Client: My target is a thioesterase superfamily protein. Where does my 92-residue minibinder sit on it?

Target: MDSHTIDIRVRYADTDQMGVVYYSNYLVWFEIARTEFFRAIGMEYKKIEEERCIYLPVVEVYCRYKKPAKYDDNIFITTKVKEIGDSKIIFEYEIKKEDRIITIGNTTHVFINKEGKLIPIPEDIKQKLK

Starting binder: MRRFVVRVRTRWGSEFELQLFTDLRVLRVEVEVGPDFVRVRYRFDEDGEVEFKVGLLKPDPDPSKELEMRVRRYRDGDEYVLEIELRRVPAQ

Backbone model:
């Protein structure tokens, strides 16, 4: 199991009139980072859904804001797996600006089929997430 | 008919609940959280949307403390619930 880091340039659309990033926009950044984490370990999220009918909806998000991100900041988001359960996975995120942590968070996901029923995490997926 | 509920609570004294009743299929719920407002947008199959924007009436009691946001999403029978909690905590 490894971490994966991406960078994002904060856009005007991410911010209020004062150039400060909306609290909820960090969740969009978590999603982007998580998607790239999956790609980096060879597990394209779109293919898992379309080819295997396995879905990973978010059931809980935690975000702690230490310092605000602002328009035109260059931020680095590091994603790693915090916990792997039977049908649940928790991702952990760390956002840095100028080598300082400004935000930490996690997302909790459950594995479901197309009927919305909870399923055990497939073993091949567990192996890639380790 | 389905009931979609968004509950927002700040630990410094603001809380509210939005309810939407519809037979339409909701494709996405988008939530924007700012320092003094919450905006919720429901998007439907037919390119329609409904938007709620609610101002938070209570001022932030201590902006020097760090902000924590928790979001939970779950289903309770015919209710599809999104809960958002905001609180200020000591810096670490």
């Amino acid at each position: 199991m490894d971490s994966h880091t991406i960078d994002i340039r904060v856009r005007y659309a991410d911010t209020d009139q004062m150039g400060v990033v909306y609290y909820s926009n960090y969740l969009v950044w978590f999603e982007i980072a998580r998607t790239e984490f999956f790609r980096a370990i060879g597990m394209e999220y779109k293919k898992i859904e379309e080819e295997r009918c396995i879905y990973l909806p978010v059931v809980e998000v935690y975000c702690r804001y230490k310092k605000p991100a602002k328009y035109d900041d260059n931020i680095f988001i590091t994603t790693k797996v915090k916990e792997i359960g039977d049908s649940k996975i928790i991702f952990e995120y760390e956002i840095k600006k100028e080598d300082r942590i400004i935000t930490i968070g996690n997302t909790t996901h459950v594995f479901i089929n197309k009927e919305g029923k909870l399923i055990p995490i497939p073993e091949d997926i567990k192996q890639k997430l380790k | 008919m389905r009931r979609f509920v968004v509950r927002v609570r700040t630990r410094w004294g603001s809380e509210f609940e939005l309810q939407l009743f519809t037979d339409l299929r909701v494709l996405r719920v988008e939530v924007e959280v700012g320092p003094d407002f919450v905006r919720v947008r429901y998007r439907f199959d037919e390119d329609g949307e409904v938007e709620f924007k609610v101002g938070l009436l209570k001022p932030d009691p201590d902006p020097s403390k760090e902000l924590e946001m928790r979001v939970r999403r779950y289903r309770d029978g015919d209710e599809y619930v999104l809960e958002i909690e905001l609180r200020r905590v000591p810096a670490q």

Consultant: It lies along the target strand from Val59 to Tyr65 and against a neighbouring helix bearing Tyr23, Ser24 and Leu27. Binder residues 67, 69, 71 and 73, in strand 6, pair with that strand through backbone hydrogen bonds, while the binder's Val33, Leu67 and Met69 gather around target Tyr23. All structures and outcomes here are computed, so they are presumably sensible estimates, but none is a measurement. Each variant is compared with the incumbent, the best design so far.

Client: What does E32K + E68R do?

Consultant: It is predicted to impair binding, so the starting design stays. Binder Glu68 hydrogen-bonds to target Tyr62 and rests against it, while binder Glu32 only grazes target Tyr22 and Ser24. Neither replacement holds a contact, and the binder sits differently. Losing the Tyr62 bond may matter, but the two charge reversals cannot be separated.

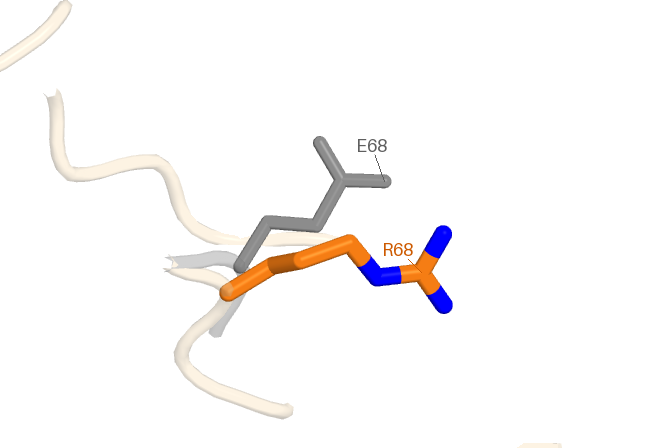
E68R, with the old binder laid onto the new pose, the old side chain gray and the new one orange; target residues, otherwise blue, are too distant to appear. These views use one predicted model apiece and draw its polar contacts as dashes; a bond that most other predictions lack is treated as absent in the text.

Client: And L18F + P35R + R73Y?

Consultant: Computed binding goes up, and this becomes the incumbent. In a binder loop, Pro35 hardly reaches target Tyr23, whereas Arg35 forms a salt bridge with target Asp16 and lies against Met18 and Tyr23. Binder Tyr73 keeps the backbone bond to target Val59, and binder position 18 stays off the interface. Arginine's reach and charge offer a plausible explanation, though any of the swaps could contribute.

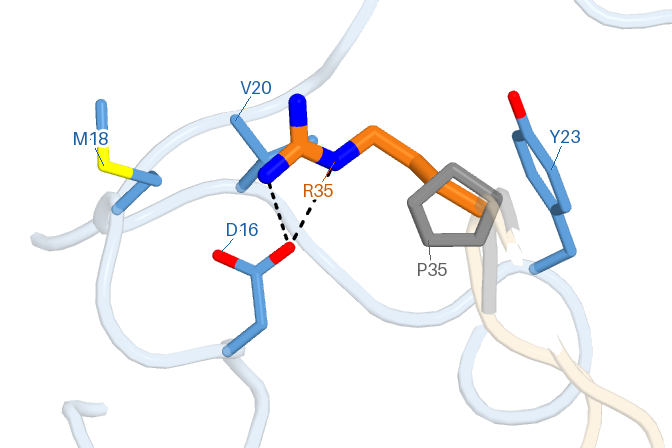
P35R with target Asp16, Met18, Val20 and Tyr23.

Client: How does E32D + M69I fare?

Consultant: It is a far poorer predicted binder and is dropped. Binder Met69 normally nestles among target Tyr23, Leu27 and Tyr65, while binder Glu32 is peripheral. The variant has no reliable placement, so its contacts are unknown. Branched isoleucine may fit badly where flexible methionine reaches in, but that swap is not isolated.

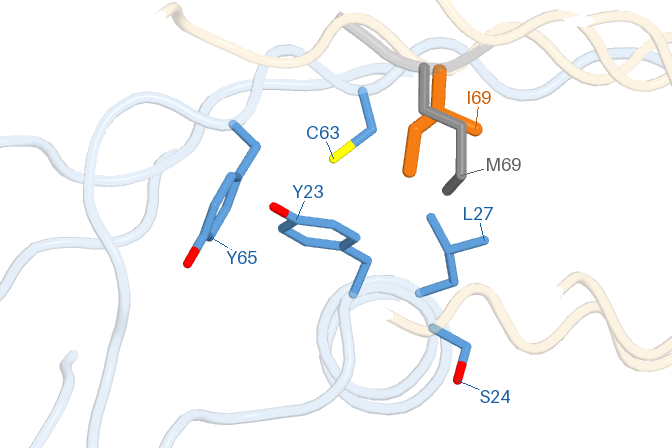
M69I with target Tyr23, Ser24, Leu27, Cys63 and Tyr65.

Client: What about R35W + F37Y + P90I?

Consultant: That is expected to hurt, so the incumbent stays. Binder Trp35 still touches target Met18 but gives up Asp16 and Tyr23. In binder strand 4, Tyr37 only brushes target Tyr22, where phenylalanine sits snugly. Binder position 90 keeps its backbone bond to target Arg64, so the first two swaps seem likelier causes.

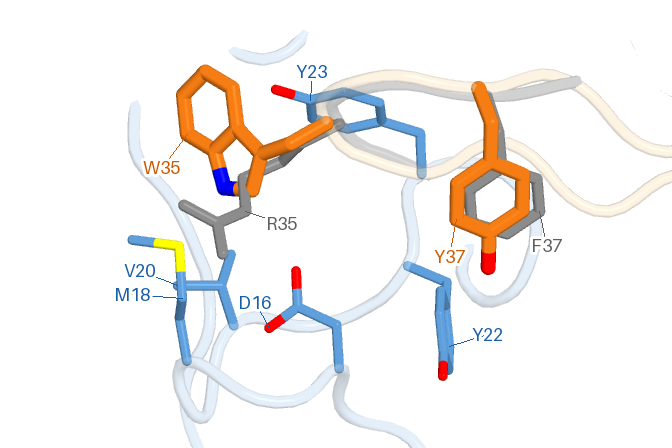
R35W + F37Y with target Asp16, Met18, Val20, Tyr22 and Tyr23.

Client: What happens with M69Q + V71A?

Consultant: Computed binding falls sharply. Both binder positions keep their backbone pairing, but Gln69 trades methionine's packing against target Tyr23, Leu27 and Tyr65 for a hydrogen bond to Tyr65. Binder Val33 also loses its hydrogen bonds to the target helix, and new contacts with target Tyr22 and Val58 do not compensate. This patch probably prefers a nonpolar side chain, although the smaller Ala71 may share the blame.

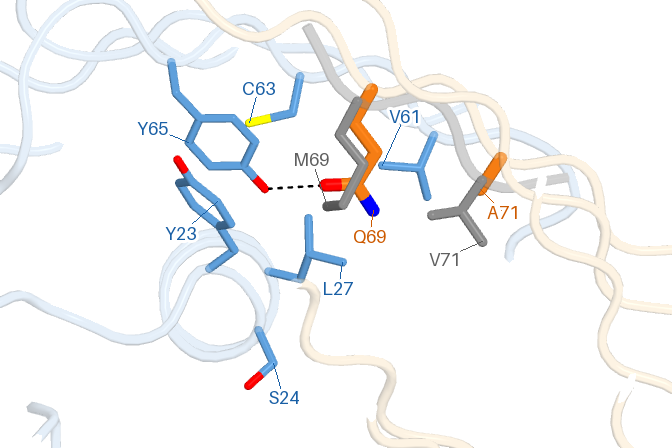
M69Q + V71A with target Tyr23, Leu27, Val61, Cys63 and Tyr65.

Client: And R35V + R72K?

Consultant: Predicted binding is about the same, and the incumbent stays. Binder Lys72 lies against target Glu60 as arginine does. Binder Val35 loses target Asp16 and Met18 and scarcely meets Tyr23, which suggests that the loop's salt bridge is dispensable.

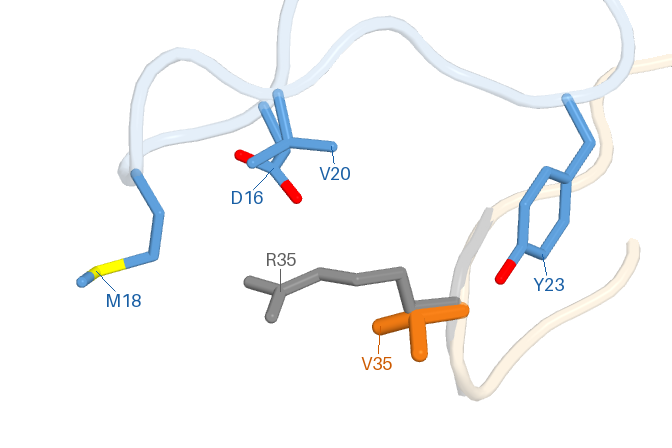
R35V with target Asp16, Met18, Val20 and Tyr23.

Client: What comes of K58E + R70W?

Consultant: The pair is predicted to improve binding and is carried forward. Binder Trp70 keeps arginine's contact with target Tyr62 but loses its salt bridge to Glu60, which binder Arg72 takes up. Binder Val89 leaves target Arg64, and binder loop position 58 has no lasting contact either way. An aromatic ring beside tyrosine is reasonable chemistry, but neither swap can claim the gain alone.

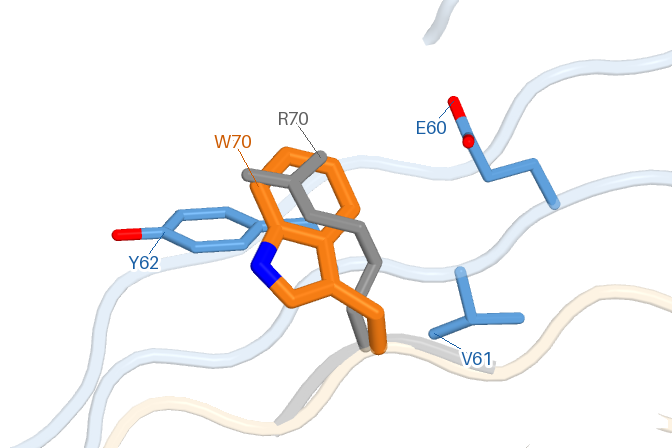
R70W with target Glu60, Val61 and Tyr62.

Client: How about W70R + V71I + E79A?

Consultant: Computed binding hardly moves, so nothing is adopted. Binder Arg70 regains the bridge to target Glu60 while still touching Tyr62. Binder Ile71 keeps the backbone bond to target Val61, and binder position 79 remains out of contact. Target Arg64 loses a salt bridge with binder Glu68 but meets binder Val89, so these exchanges may cancel.

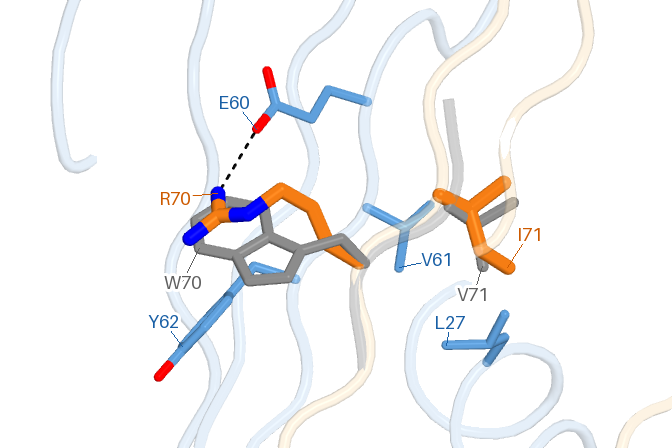
W70R + V71I with target Leu27, Glu60, Val61 and Tyr62.

Client: What does V33D + E66D + L67D do?

Consultant: It is expected to reduce affinity greatly. Binder Asp66 preserves the salt bridges to target Arg64 and Lys66. Binder Asp33, in strand 3, keeps its backbone pairing but no longer nestles against target Ser24, and binder Asp67 adds a hydrogen bond to target Tyr23. Contacts with target Met18 and Tyr22 also disappear. The likely cost is burying two negative charges where valine and leucine meet aromatic rings.

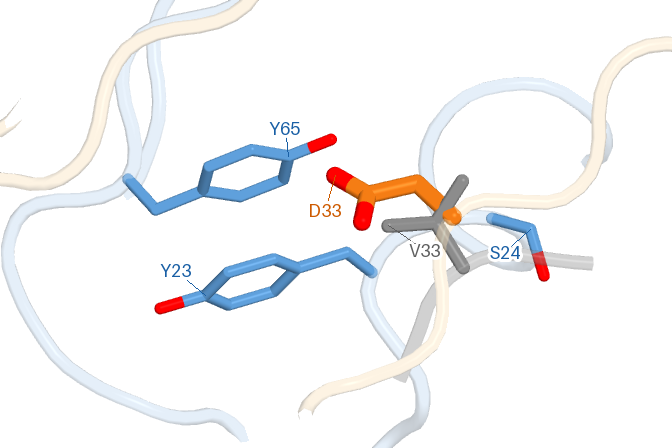
V33D with target Tyr23, Ser24 and Tyr65.

Client: And R35L + L67V + Q92N?

Consultant: This is a poorer predicted binder. Binder Leu35 exchanges target Asp16 and Met18 for Val20 and Tyr23. The binder's terminal Asn92 only skims target Arg64 and Lys66, whereas glutamine rests on Arg64. Binder Val67 retains leucine's contacts with target Tyr23 and Tyr65, though it may fill the space less well. No single cause stands out.

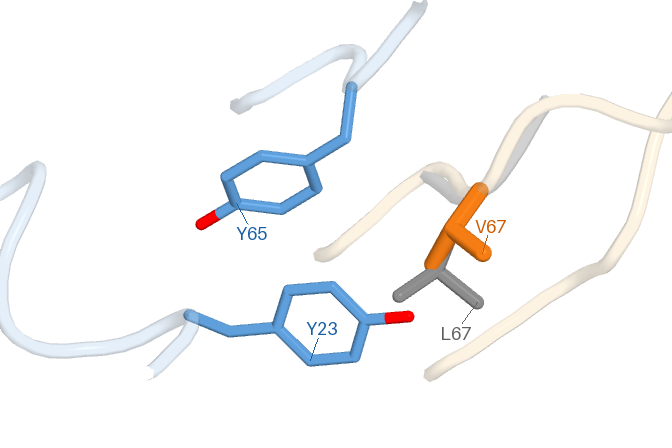
L67V with target Tyr23 and Tyr65.

Client: Where does E32D + L67I + E68R land?

Consultant: It is predicted to impair binding severely, and no dependable pose emerges. In the incumbent, binder Leu67 lies against target Tyr23 and Tyr65, and binder Glu68 engages target Tyr62 and Arg64. Arginine at 68 could repel Arg64. However, both variants carrying E32D lack a reliable pose, so even that peripheral swap remains suspect.

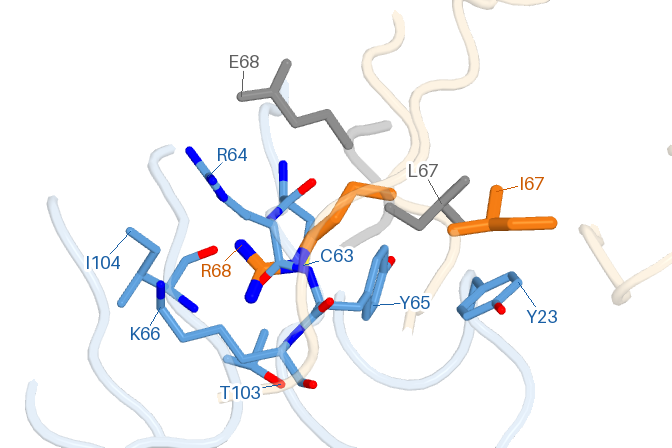
L67I + E68R, with the variant laid onto the earlier design's pose, near target residues including Tyr23, Arg64 and Tyr65.

Client: What about W70R + V71I by themselves?

Consultant: Expected affinity is essentially unchanged, and the incumbent stays. Binder Arg70 again bridges to target Glu60 and touches Tyr62, binder Ile71 keeps its backbone bond, and binder Val89 meets target Arg64. The matching outcome with E79A suggests that swap matters little.

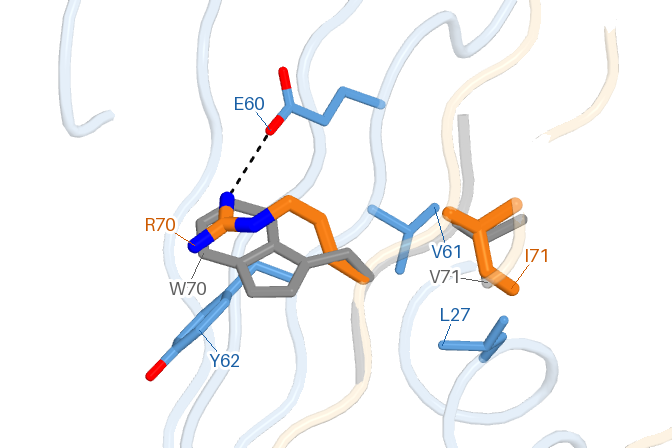
W70R + V71I beside target Leu27, Glu60, Val61 and Tyr62.

Client: And G55P + V71I?

Consultant: Computed binding stays level, so neither is kept. Binder position 55, in strand 5, makes no stable target contact as glycine or proline. Binder Ile71 pairs with target Val61 just as valine does, through backbone atoms both share.

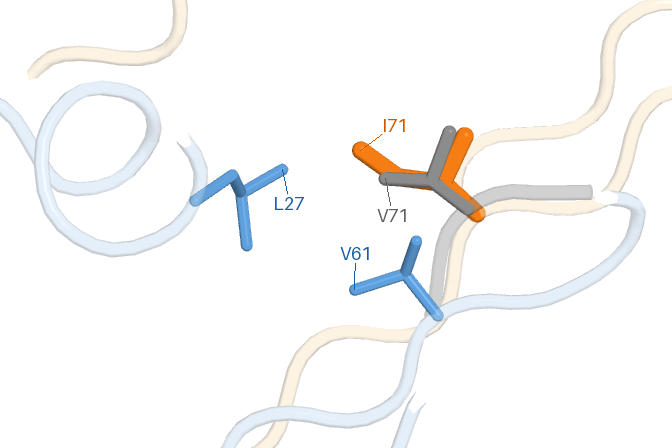
V71I with target Leu27 and Val61.

Client: How does E66S + W70K + Y73E fare?

Consultant: It is expected to hurt badly, and its placement is too uncertain to read contacts from. The swaps remove the binder's acidic partner for target Arg64 and Lys66, take the ring away from target Tyr62, and put an acid at the position paired with target Val59. Lost charge pairing is one possible cause.

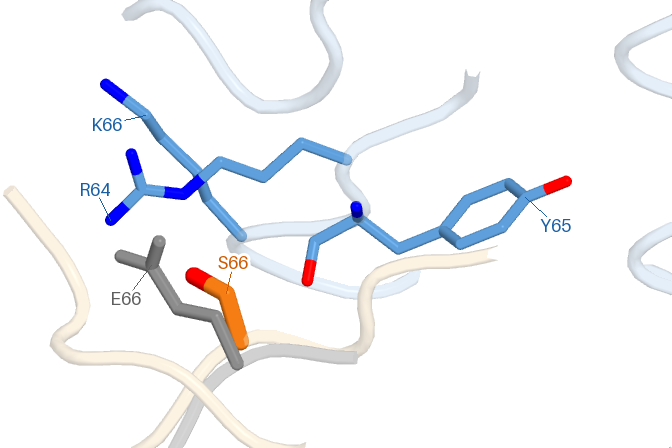
E66S with target Arg64, Tyr65 and Lys66.

Client: What happens with R35K + L67N + R88Q?

Consultant: Computed binding drops steeply. Binder Asn67 hydrogen-bonds to target Tyr23 and keeps its backbone pairing, but loses leucine's packing against target Tyr65. Binder Lys35 holds neither target Asp16 nor Met18, and binder Gln88 loses a faint touch on target Tyr23. As with aspartate at 67, a new hydrogen bond seems a poor substitute for nonpolar bulk.

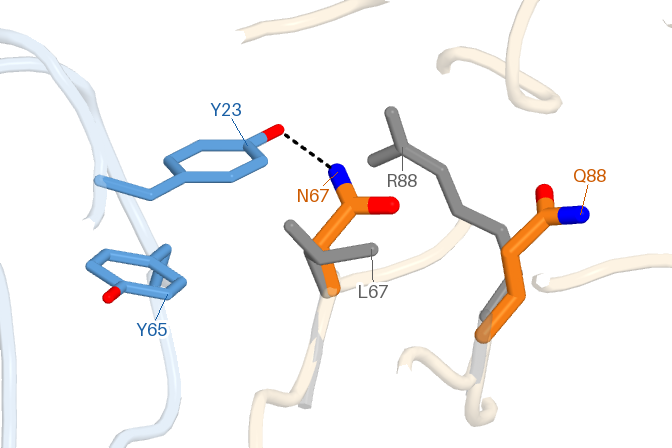
L67N + R88Q with target Tyr23 and Tyr65.

Client: And T10A + L27E + V71I?

Consultant: This is expected to enhance affinity and becomes the incumbent. Binder positions 10 and 27, in strands 1 and 3, have no persistent target contact before or after, and Ile71 keeps its bond to target Val61. Binder Met69 now also presses against target Cys63, and binder Tyr73 against target Val59. Since other variants with V71I show no gain, the other swaps may act indirectly, but the contacts do not show how.

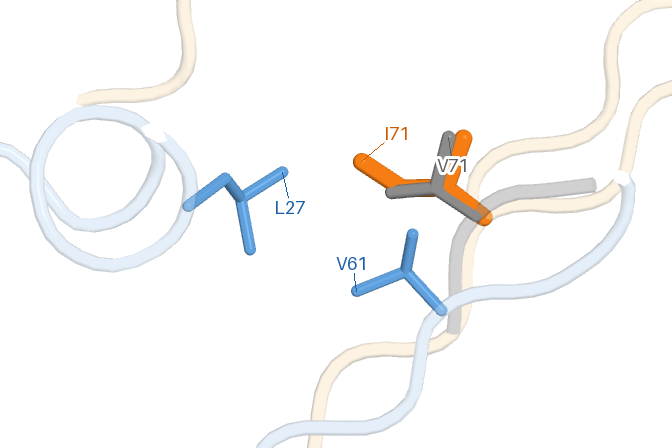
V71I beside target Leu27 and Val61.

Client: What does W70R + E79A + Y80P do?

Consultant: It is about as good a predicted binder, so the incumbent stays. Binder Arg70 touches target Glu60 and Tyr62 as tryptophan does, adding a salt bridge to Glu60. Target Arg64 loses binder Glu68 and gains binder Val89, perhaps evening things out. Binder positions 79 and 80, in strand 7, remain off the interface.

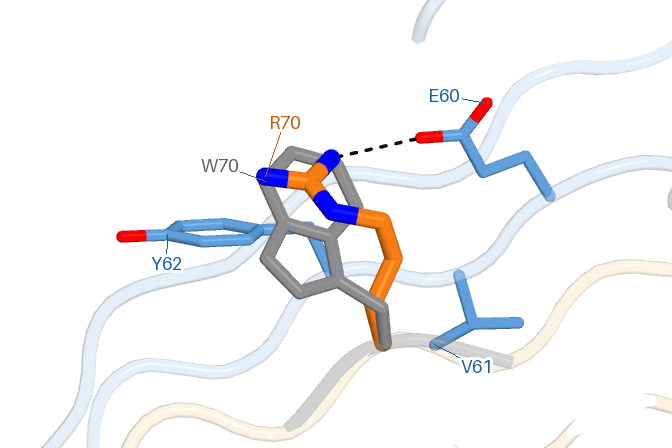
W70R with target Glu60, Val61 and Tyr62.

Client: How about R35E + R72Y + Q92L?

Consultant: It is predicted to impair binding greatly. Binder Glu35 loses target Asp16 and Met18 and only grazes Tyr23. Binder Tyr72 touches target Glu60 without the salt bridge, binder Leu92 still meets target Arg64, and binder Met69 loses its packing against target Cys63. Because valine is tolerated at 35, repulsion from Asp16 or the lost Glu60 bridge seems likelier than the mere absence of Arg35.

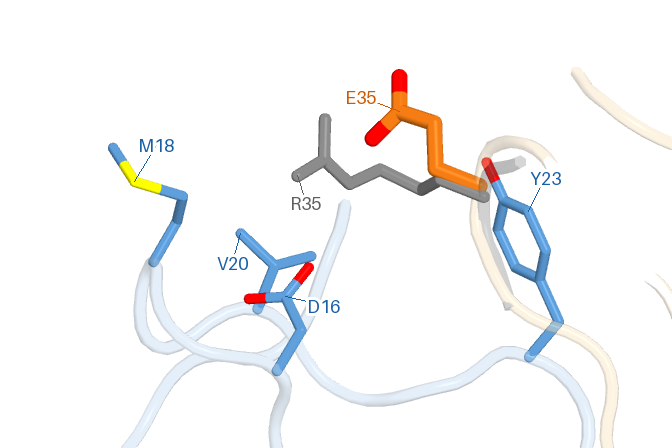
R35E with target Asp16, Met18, Val20 and Tyr23.

Client: Which design is best overall?

Consultant: The one carrying T10A + L18F + L27E + P35R + K58E + R70W + V71I + R73Y. It is a far better predicted binder than the start, with a confidently modelled interface.

Final binder: MRRFVVRVRARWGSEFEFQLFTDLRVERVEVEVGRDFVRVRYRFDEDGEVEFKVGLLEPDPDPSKELEMWIRYYRDGDEYVLEIELRRVPAQ

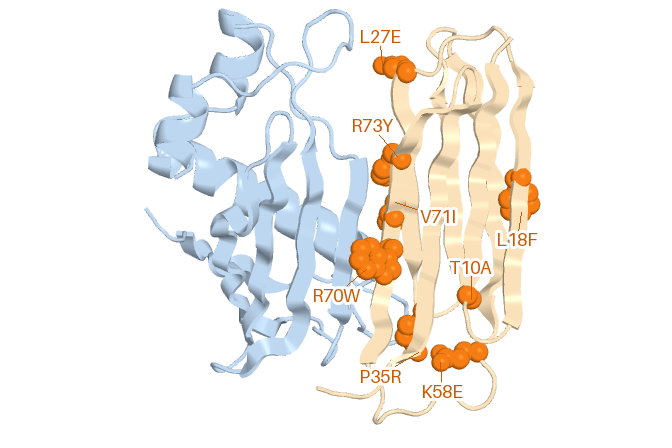
The whole final complex, with the target pale blue, the binder pale orange and side chains that differ from the start as orange spheres.

Client: So what does this target want from a binder?

Consultant: The predictions favor a strand whose positions 67, 69, 71 and 73 pair with the backbone of target Tyr65, Cys63, Val61 and Val59. They also favor nonpolar side chains around target Tyr23, supplied by binder Val33, Leu67 and Met69, with binder Phe37 against target Tyr22. Matching charges flank this core: binder Glu66 and Glu68 by target Lys66 and Arg64, and arginine or lysine at binder 72 by target Glu60.

There is latitude elsewhere on the binder: tryptophan or arginine at 70, valine or isoleucine at 71, and arginine or valine at 35. Because the swaps come in groups, each preference is an inference. Still, the predictions argue against polar or charged residues at 33, 67 and 69, against valine or isoleucine at 67 and isoleucine at 69, against removing the acids at 66 and 68, and against placing an acid at 35 beside target Asp16.